Nanobody variants against Ignatzschineria arsenate reductase

The target was arsenate reductase from Ignatzschineria, a member of a family of enzymes that reduce arsenate to arsenite. The site covered one face of a helix, a neighbouring strand and the loops around them. All structures and binding outcomes here were predictions, with no laboratory measurements behind them.

Target sequence: MIVYGIKNCDTMKKAFTWLDNHKIDYQFQDYRNPPLPAETLLELIDKIGLDQLVNKRSTSWRALSESEKKSVMERSEAVAILQAHPTLIKRPVVVTADQAFVGFSDALYSETFLK

Starting binder, a 126-residue nanobody: EVQLLESGGGLVQPGGSLRLSCAASGFTTSDLAMSWVRQAPGKGPEWVSGINLVTDKIYYADSVQGRFTISRDNSKNTLYLQMNSLRAEDTAVYYCARSLMGYASLRETGGGFDSRGQGTLVTVSS

In silico complex, binder last:
């Protein structure tokens, strides 16, 4: 299982604390350096959807042109924009063998990992 | 390049104390955990203690719980291991290690590391 994001973030700390407390193994990778590969981003887009994956409340979103805002919501154009502006991606991003999802809540993690 | 330098080992009598230090350099934004691992003569590596660098949660092996204390100084990128009530079975080379992996996996495998230092020898003998 891989967790992507930026480790210096309160939501990331909550996610790591929950996983550690439940003795669940994970790897962490910062998705700004290096940016996520195109194939990984396409997998995330296909499994999660751009509507869920993209943080429209971010400073990076507000900095996009109207053309870029339209393009980042299109699968064929999104990858380049997400690689250039990784903070558009919600965090944490969790990828397991059979699932991918974004964000943290106790309910989400309990449903995913404690069945 | 990640560099880890352990120090503070030596010869000590049973019941004695030592404080190990690990000077770290070459941090990455993906570093998740630091730990102490030891290897006794003729034995495989044994995980001793670790800290999650994001949550600051600390873990100990049962064999050292209550006797050893891990700590760190973030401003100096230094990891410490205070070892009290030392026993002969604590004799080992002690390594500082850094990992990109979640902490539970390190504890269970006894040593899945991305990098570790050269080690510092601790000898507990009468």
């Amino acid at each position: 299982m891989i967790v992507y994001g930026i480790k210096n973030c309160d939501t990331m700390k909550k996610a790591f604390t929950w996983l550690d407390n439940h003795k669940i193994d994970y790897q962490f990778q910062d998705y700004r350096n290096p940016p996520l590969p195109a194939e990984t981003l396409l997998e995330l887009i296909d499994k999660i959807g751009l509507d869920q994956l993209v943080n429209k409340r971010s400073t990076s979103w507000r900095a996009l042109s109207e053309s870029e805002k339209k393009s980042v919501m299109e699968r064929s154009e999104a990858v380049a924009i997400l690689q250039a502006h990784p903070t558009l991606i919600k965090r944490p991003v969790v990828v397991t063998a059979d699932q991918a999802f974004v964000g943290f809540s106790d309910a989400l993690y309990s449903e995913t990992f404690l069945k | 390049e990640v560099q880890l330098l352990e120090s503070g080992g030596g010869l000590v009598q049973p019941g004695g104390s030592l404080r190990l230090s690990c000077a770290a350099s070459g941090f990455t934004t993906s570093d998740l955990a630091m730990s102490w691992v030891r290897q006794a003569p003729g034995k495989g590596p044994e995980w001793v203690s670790g800290i999650n660098l994001v949550t600051d949660k600390i873990y100990y092996a049962d064999s050292v719980q209550g006797r050893f204390t891990i700590s760190r100084d973030n401003s100096k990128n230094t990891l410490y291991l205070q070892m009290n009530s030392l026993r002969a079975e604590d004799t080992a080379v002690y390594y500082c290690a850094r990992s990109l992996m979640g902490y539970a996996s390190l504890r269970e495998t006894g040593g899945g590391f991305d990098s570790r230092g050269q080690g510092t020898l601790v000898t507990v003998s009468s």

Residues were numbered sequentially along each chain, not by an antibody scheme. At the start, the binder's CDR1 reached target Lys7, Phe16, Tyr26 and Asp30, CDR2 lay against the helix, and CDR3 ran along target Asp25 to Phe28. Each mutant was made from, and compared with, the best binder so far, called the template.

The first mutant had alanine in place of Ser30, aspartate in place of Asn52 and tyrosine in place of Leu100. The old residues hydrogen-bonded, respectively, to the target's Asp30 backbone, to its Asp20 and Tyr26, and to its Phe28 backbone. With the template as the baseline, the set sharply lowered predicted affinity. No reliable pose emerged. Aspartate may have repelled target Asp20, but the three effects could not be separated.

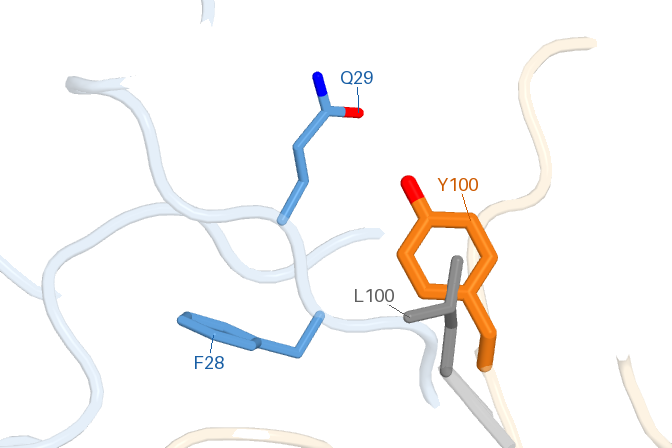
Tyrosine (orange) in place of binder Leu100 (gray), with target Phe28 and Gln29 (blue). The close-ups each come from a single predicted structure, whose polar contacts are dashed; only those that persist from model to model count as bonds in the text.

Next came serine in place of Gly102, a CDR3 residue whose backbone paired with that of target Tyr26. Introducing it left predicted binding about the same, and the template was kept. Serine preserved the pairing, added hydrogen bonds to target Asp25 and the Tyr26 backbone, and rested against Tyr26. These extra contacts brought no evident benefit.

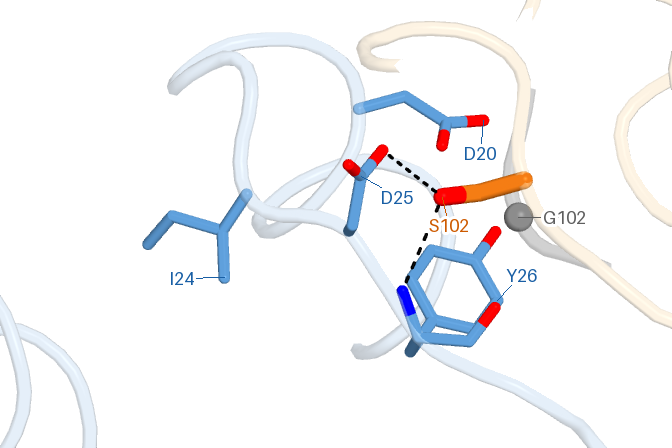
Serine in place of binder Gly102, with target Asp20, Ile24, Asp25 and Tyr26.

In CDR1, lysine was put in place of Asp31, whose backbone hydrogen-bonded to target Lys7. In silico, affinity declined steeply relative to the template. The binder could not be placed with confidence. Reversing the charge beside a target lysine probably turned attraction into repulsion.

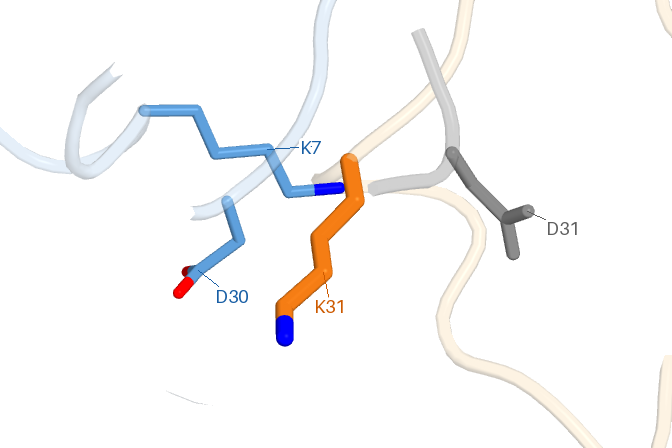
Lysine in place of binder Asp31, with target Lys7 and Asp30.

Aspartate in place of Ala104 altered a CDR3 residue that only grazed target Lys23 and Asp25. Carrying it, the modelled complex appeared less stable than the template's. Its geometry was uncertain, though repulsion from target Asp25, already close to binder Glu108, was a plausible cause.

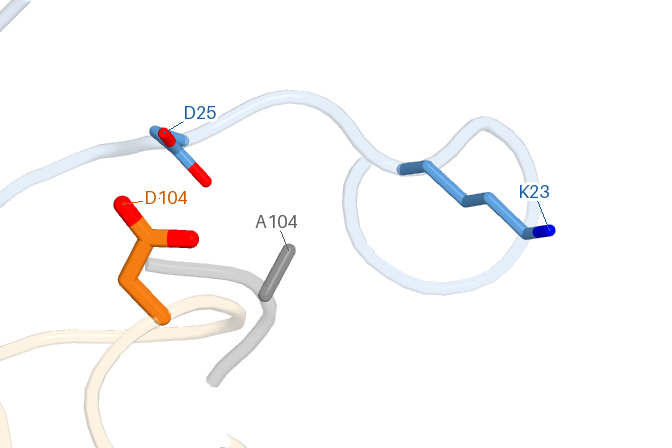
Aspartate in place of binder Ala104, with target Lys23 and Asp25.

Glycine in place of Met101 removed a CDR3 side chain that lay against target Gln27. Predicted binding went up, and this mutant became the template. Glycine itself hardly met target Tyr26 and Gln27, but new hydrogen bonds joined the binder's Ala104 backbone to target Asp25 and binder Ser105 to target Gln27. A more flexible backbone may have let the loop settle closer.

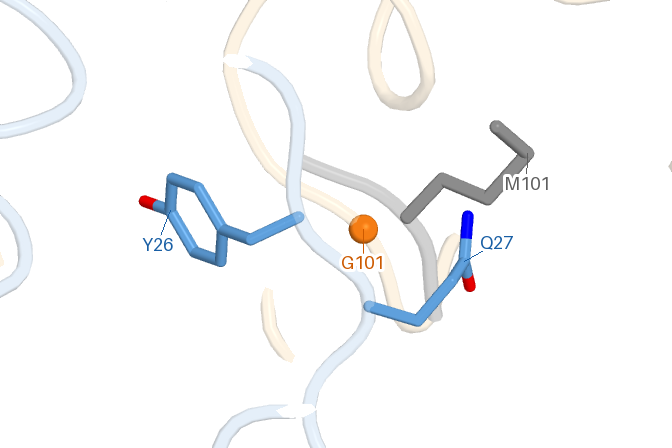
Glycine in place of binder Met101, with target Tyr26 and Gln27.

Serine in place of Gly102, the backbone partner of target Tyr26, was then tried beside the new Gly101. Against this baseline, it lowered computed affinity. Serine made the same contacts as before, but the recently gained bonds from binder Ala104 and Ser105 disappeared, as did the packing of binder Thr55 against target Thr17. It seemed to undo the loop arrangement that Gly101 had allowed, a cost it could not have incurred in the starting design.

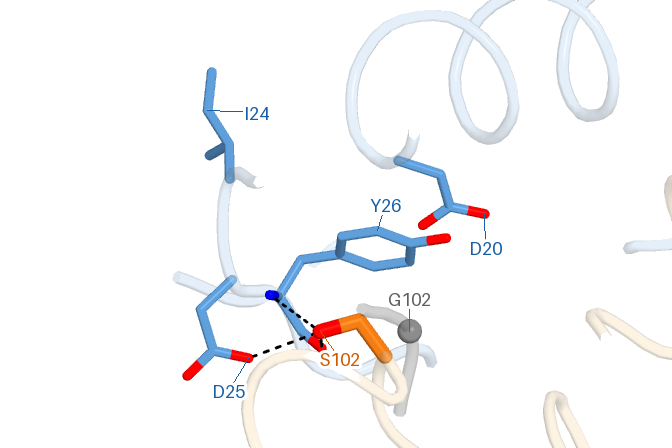
Serine in place of binder Gly102, shown with target Asp20 and Ile24 to Tyr26.

Another mutant had lysine in place of Thr55, which sat in CDR2 against target Phe16 and Thr17. Introducing it greatly lowered predicted binding and left no dependable pose. A long, positive side chain may have been hard to fit against the helix, particularly near target Lys13.

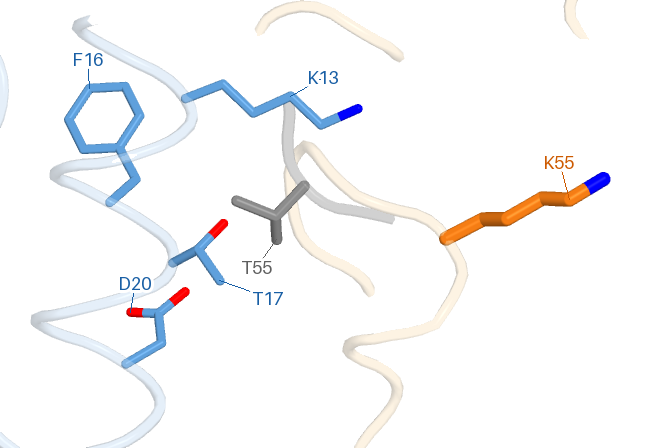
Lysine in place of binder Thr55, with target Lys13, Phe16, Thr17 and Asp20.

Serine in place of Thr29, lysine in place of Leu32 and leucine in place of Tyr59 came together. Binder Thr29 had packed against and hydrogen-bonded to target Asp30, Leu32 had rested on target Phe16 and Tyr26, and Tyr59 had brushed target Asp20. In silico, affinity fell far below the template's. The model gave no trustworthy contacts. Burying a charge against the aromatic rings was a likely cost, although that substitution was not tested alone.

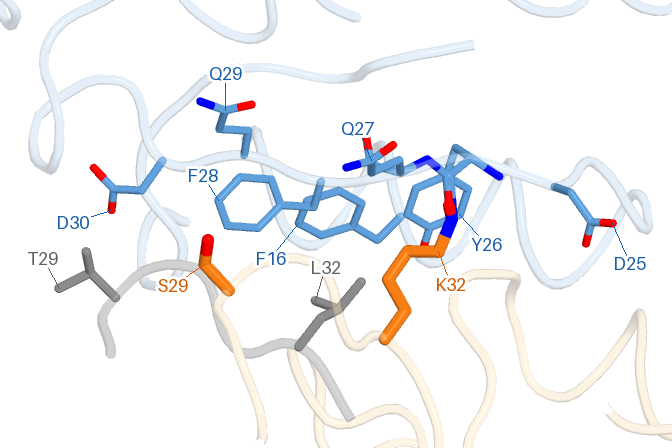
Lysine in place of binder Leu32 and serine in place of Thr29, with target Phe16 and Asp25 to Asp30.

Phenylalanine in place of Leu32 changed the same CDR1 contact with target Phe16 and Tyr26. With it, the predicted complex appeared much less stable than the template's. No convincing pose was found. Since phenylalanine is also hydrophobic, the position probably depended on leucine's size and shape as well as its nonpolar character.

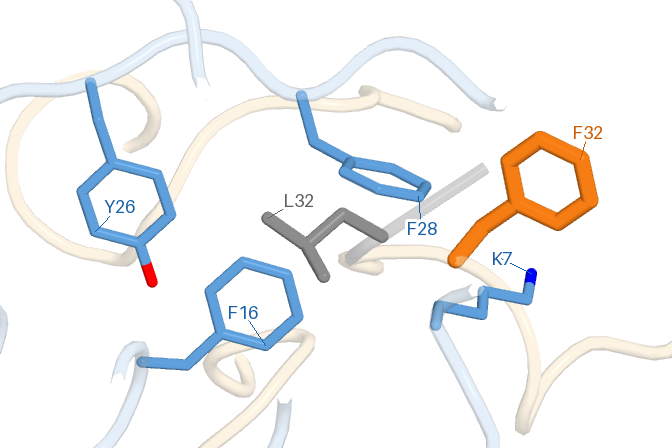
Phenylalanine in place of binder Leu32, with target Lys7, Phe16, Tyr26 and Phe28.

Lysine in place of Asn52 replaced a CDR2 hydrogen-bond partner of target Asp20. Predicted binding went down versus the template. A salt bridge might have been expected, but the pose was too uncertain to show one. The short, neutral amide perhaps fitted a space that lysine overshot.

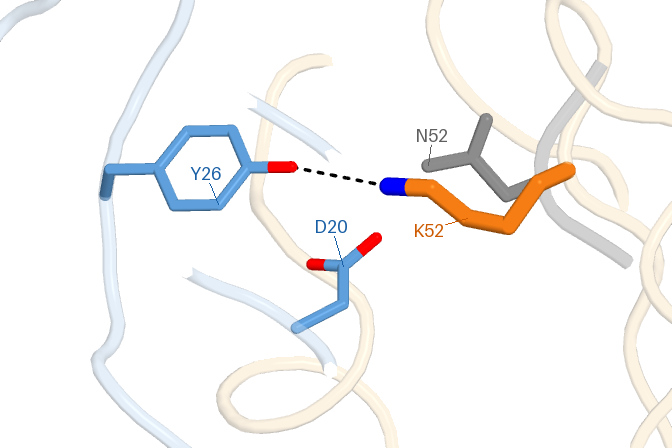
Lysine in place of binder Asn52, with target Asp20 and Tyr26.

Serine in place of Thr29 was then tested alone, at the CDR1 position that touched and hydrogen-bonded to target Asp30. It kept computed affinity near the template's baseline and was not carried forward. Serine retained the packing but lost the bond. In CDR2, Thr55 shifted from target Phe16 and Thr17 to Lys13, while binder Tyr59 met target Asp20 and took over from binder Lys57 in bonding to target Asn21. The gains and losses apparently balanced.

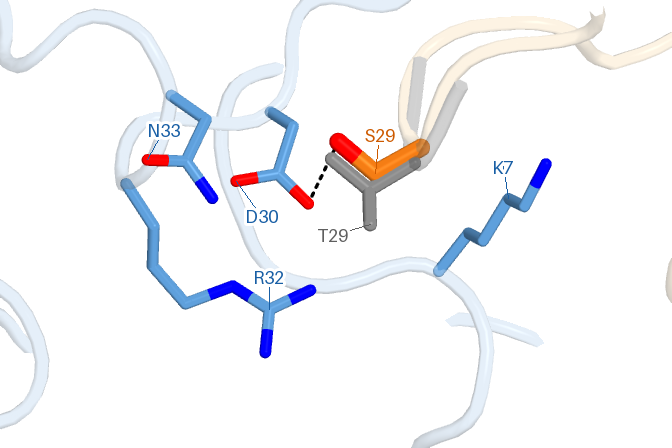
Serine in place of binder Thr29, with target Lys7, Asp30, Arg32 and Asn33.

In CDR3, arginine was put in place of Ser105, which hydrogen-bonded to target Gln27. Introducing it raised predicted binding, and the mutant became the template. Arginine kept that bond and formed a salt bridge with target Asp25, and binder Tyr103 engaged target Asp20. The charge pairing probably outweighed the loss of binder Thr55's helix packing and Ala104's backbone bond to target Asp25.

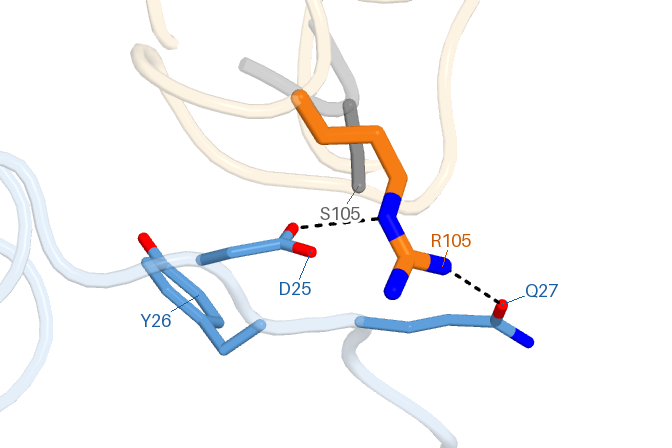
Arginine in place of binder Ser105, with target Asp25, Tyr26 and Gln27.

Glutamine in place of Lys57 changed a CDR2 residue that hydrogen-bonded to target Asn21. In silico, affinity improved over the template, and the substitution was carried forward. Glutamine made only faint contact with target Asn21, so the contacts did not explain the gain. Shedding a positive charge near the helix may have helped.

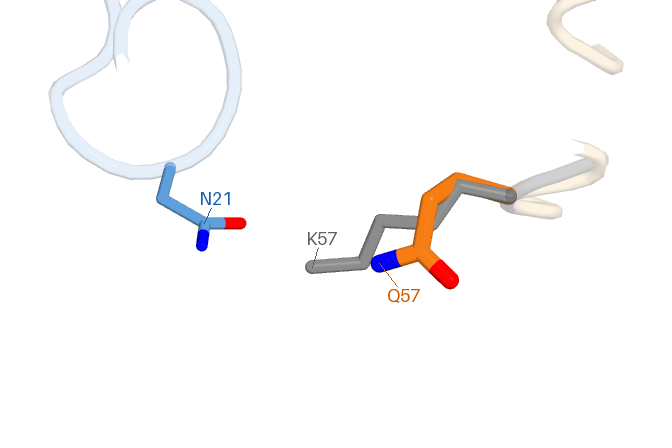
Glutamine in place of binder Lys57, with target Asn21.

The next mutant combined asparagine in place of Ser30, serine in place of Gly102 and proline in place of Tyr103. Binder Ser30 and Gly102 had bonded to the backbones of target Asp30 and Tyr26, respectively. Binder Tyr103 had lain against target Asp20 and Lys23, with a backbone bond to Asp20. Carrying all three, the modelled complex appeared far less stable than the template's. Asparagine and serine kept the old bonds, and serine added contacts with target Asp25 and Tyr26, but proline scarcely reached target Asp20. Binder Leu100 and Arg105 lost their hold on target Gln27. A looser CDR3 may have outweighed contacts gained in the other loops, though no single substitution could be blamed.

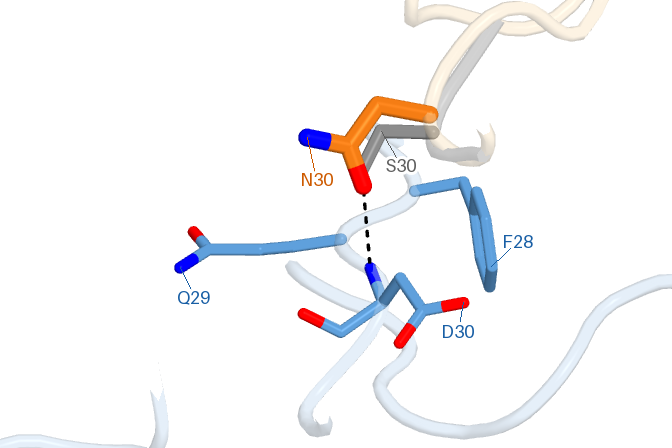
Asparagine in place of binder Ser30, with target Phe28, Gln29 and Asp30.

Tyrosine in place of Thr29, isoleucine in place of Val54 and asparagine in place of Gly102 followed. On the target, the threonine had contacted Asp30, the valine Lys7, Lys13 and Phe16, and the glycine Tyr26. Predicted binding was far down versus the template. Tyrosine reached target Asn33 but lost the hydrogen bond to Asp30, isoleucine traded target Lys13 for Phe28, and asparagine added bonds to target Asp20, Ile24 and Tyr26. Binder Leu32 came away from target Phe16, and binder Leu100 from target Gln27, suggesting that the larger residues together disturbed the existing packing.

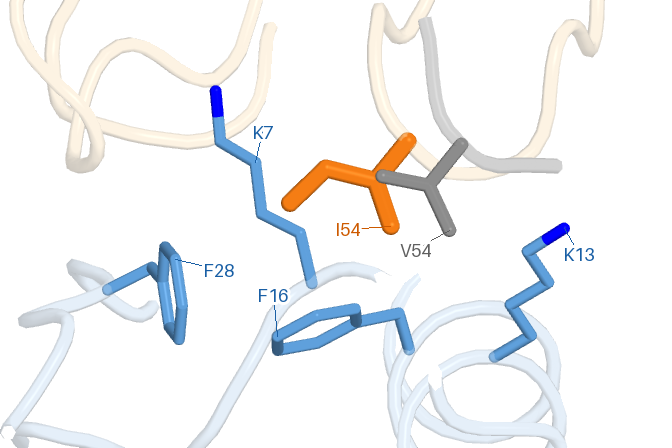
Isoleucine in place of binder Val54, with target Lys7, Lys13, Phe16 and Phe28.

Isoleucine was put in place of Leu100, which leaned on target Gln27 and paired with the backbone of target Phe28. Computed affinity stayed about at baseline, and the template was unchanged. Isoleucine kept both contacts, while binder Ala104 and Arg105 gained some packing. A similarly sized aliphatic side chain presumably left the backbone pairing undisturbed.

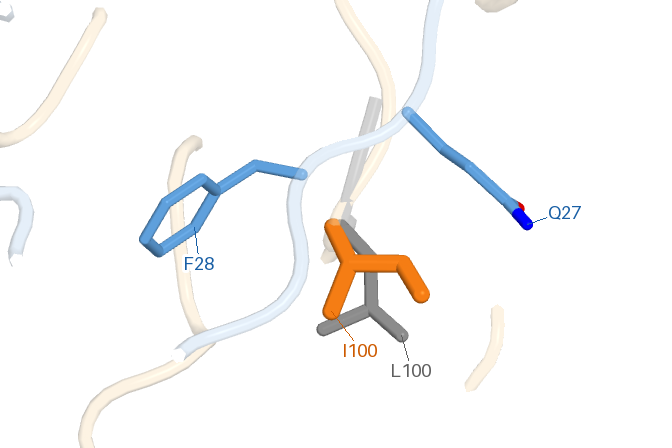
Isoleucine in place of binder Leu100, with target Gln27 and Phe28.

Asparagine in place of Gln57 was combined with serine in place of Gly102 and proline in place of Tyr103. On the target, the glutamine had skimmed Asn21, the glycine had paired with Tyr26, and the tyrosine had contacted Asp20 and Lys23. Introducing the three raised predicted binding, making this the new template. Asparagine hydrogen-bonded to target Thr17. Serine gave up the backbone pairing, instead lying against target Tyr26 and bonding to target Asp20, which binder Pro103 and Tyr59 also pressed against. Binder Thr29 lost its bond to target Asp30, and binder Arg105 its salt bridge. A closer fit to the helix probably compensated. The same serine and proline had fared badly alongside Asn30 and Gln57 in the binder, so their value seemed to depend on the accompanying residues.

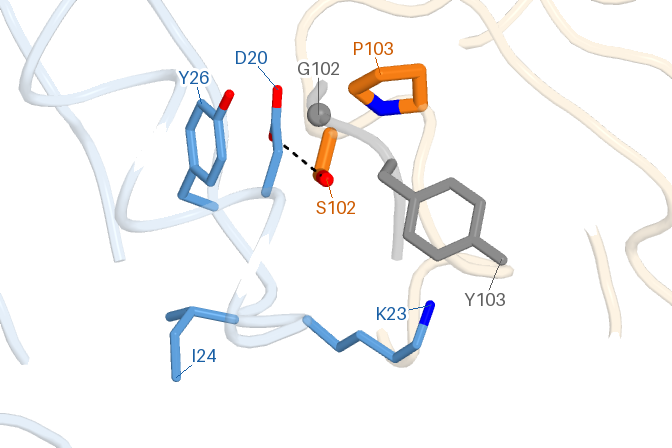
Serine in place of binder Gly102 and proline in place of Tyr103, with target Asp20, Lys23, Ile24 and Tyr26.

That mutant was the best overall, with a confidently modelled interface and predicted binding far above that of the start. It differed from the starting binder by Asn57, Gly101, Ser102, Pro103 and Arg105.

Final sequence: EVQLLESGGGLVQPGGSLRLSCAASGFTTSDLAMSWVRQAPGKGPEWVSGINLVTDNIYYADSVQGRFTISRDNSKNTLYLQMNSLRAEDTAVYYCARSLGSPARLRETGGGFDSRGQGTLVTVSS

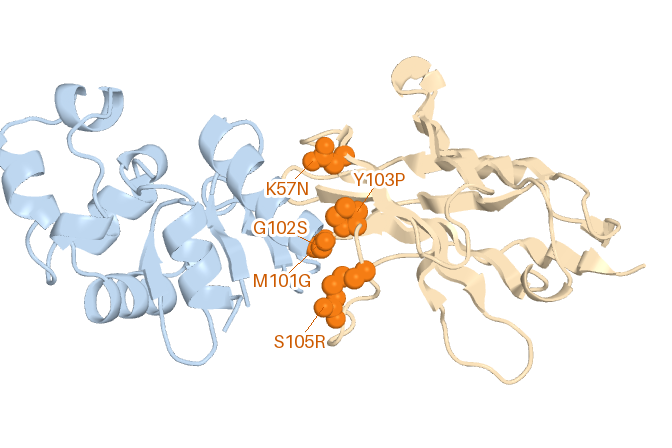
The whole final complex, with the target pale blue, the binder pale orange and side chains that differ from the start as orange spheres.

Overall, the predictions favored a binder with modest aliphatic side chains on the target's aromatic patch: Leu32 against target Phe16 and Tyr26, and Val54 against target Lys7, Lys13 and Phe16. Backbone hydrogen bonds tied CDR1 to target Lys7 and binder position 100, either leucine or isoleucine, to target Phe28, while binder Ser30 held the target's Asp30 backbone. Along the helix, the favored binder residues were neutral and polar, namely Asn52, Thr55, Asn57 and Tyr59.

In CDR3, the predictions favored glycine at 101 and positive charge near target Asp25. In the final model, binder Arg105 lay against that aspartate and binder Arg107 supplied the salt bridge. Binder Ser102 and Pro103, facing target Asp20, were favored only together with Asn57. The predictions argued against lysine at binder positions 31, 52 and 55, phenylalanine and probably lysine at 32, and aspartate at 104, and they did not reliably reward extra hydrogen bonds made at the expense of neighbouring contacts.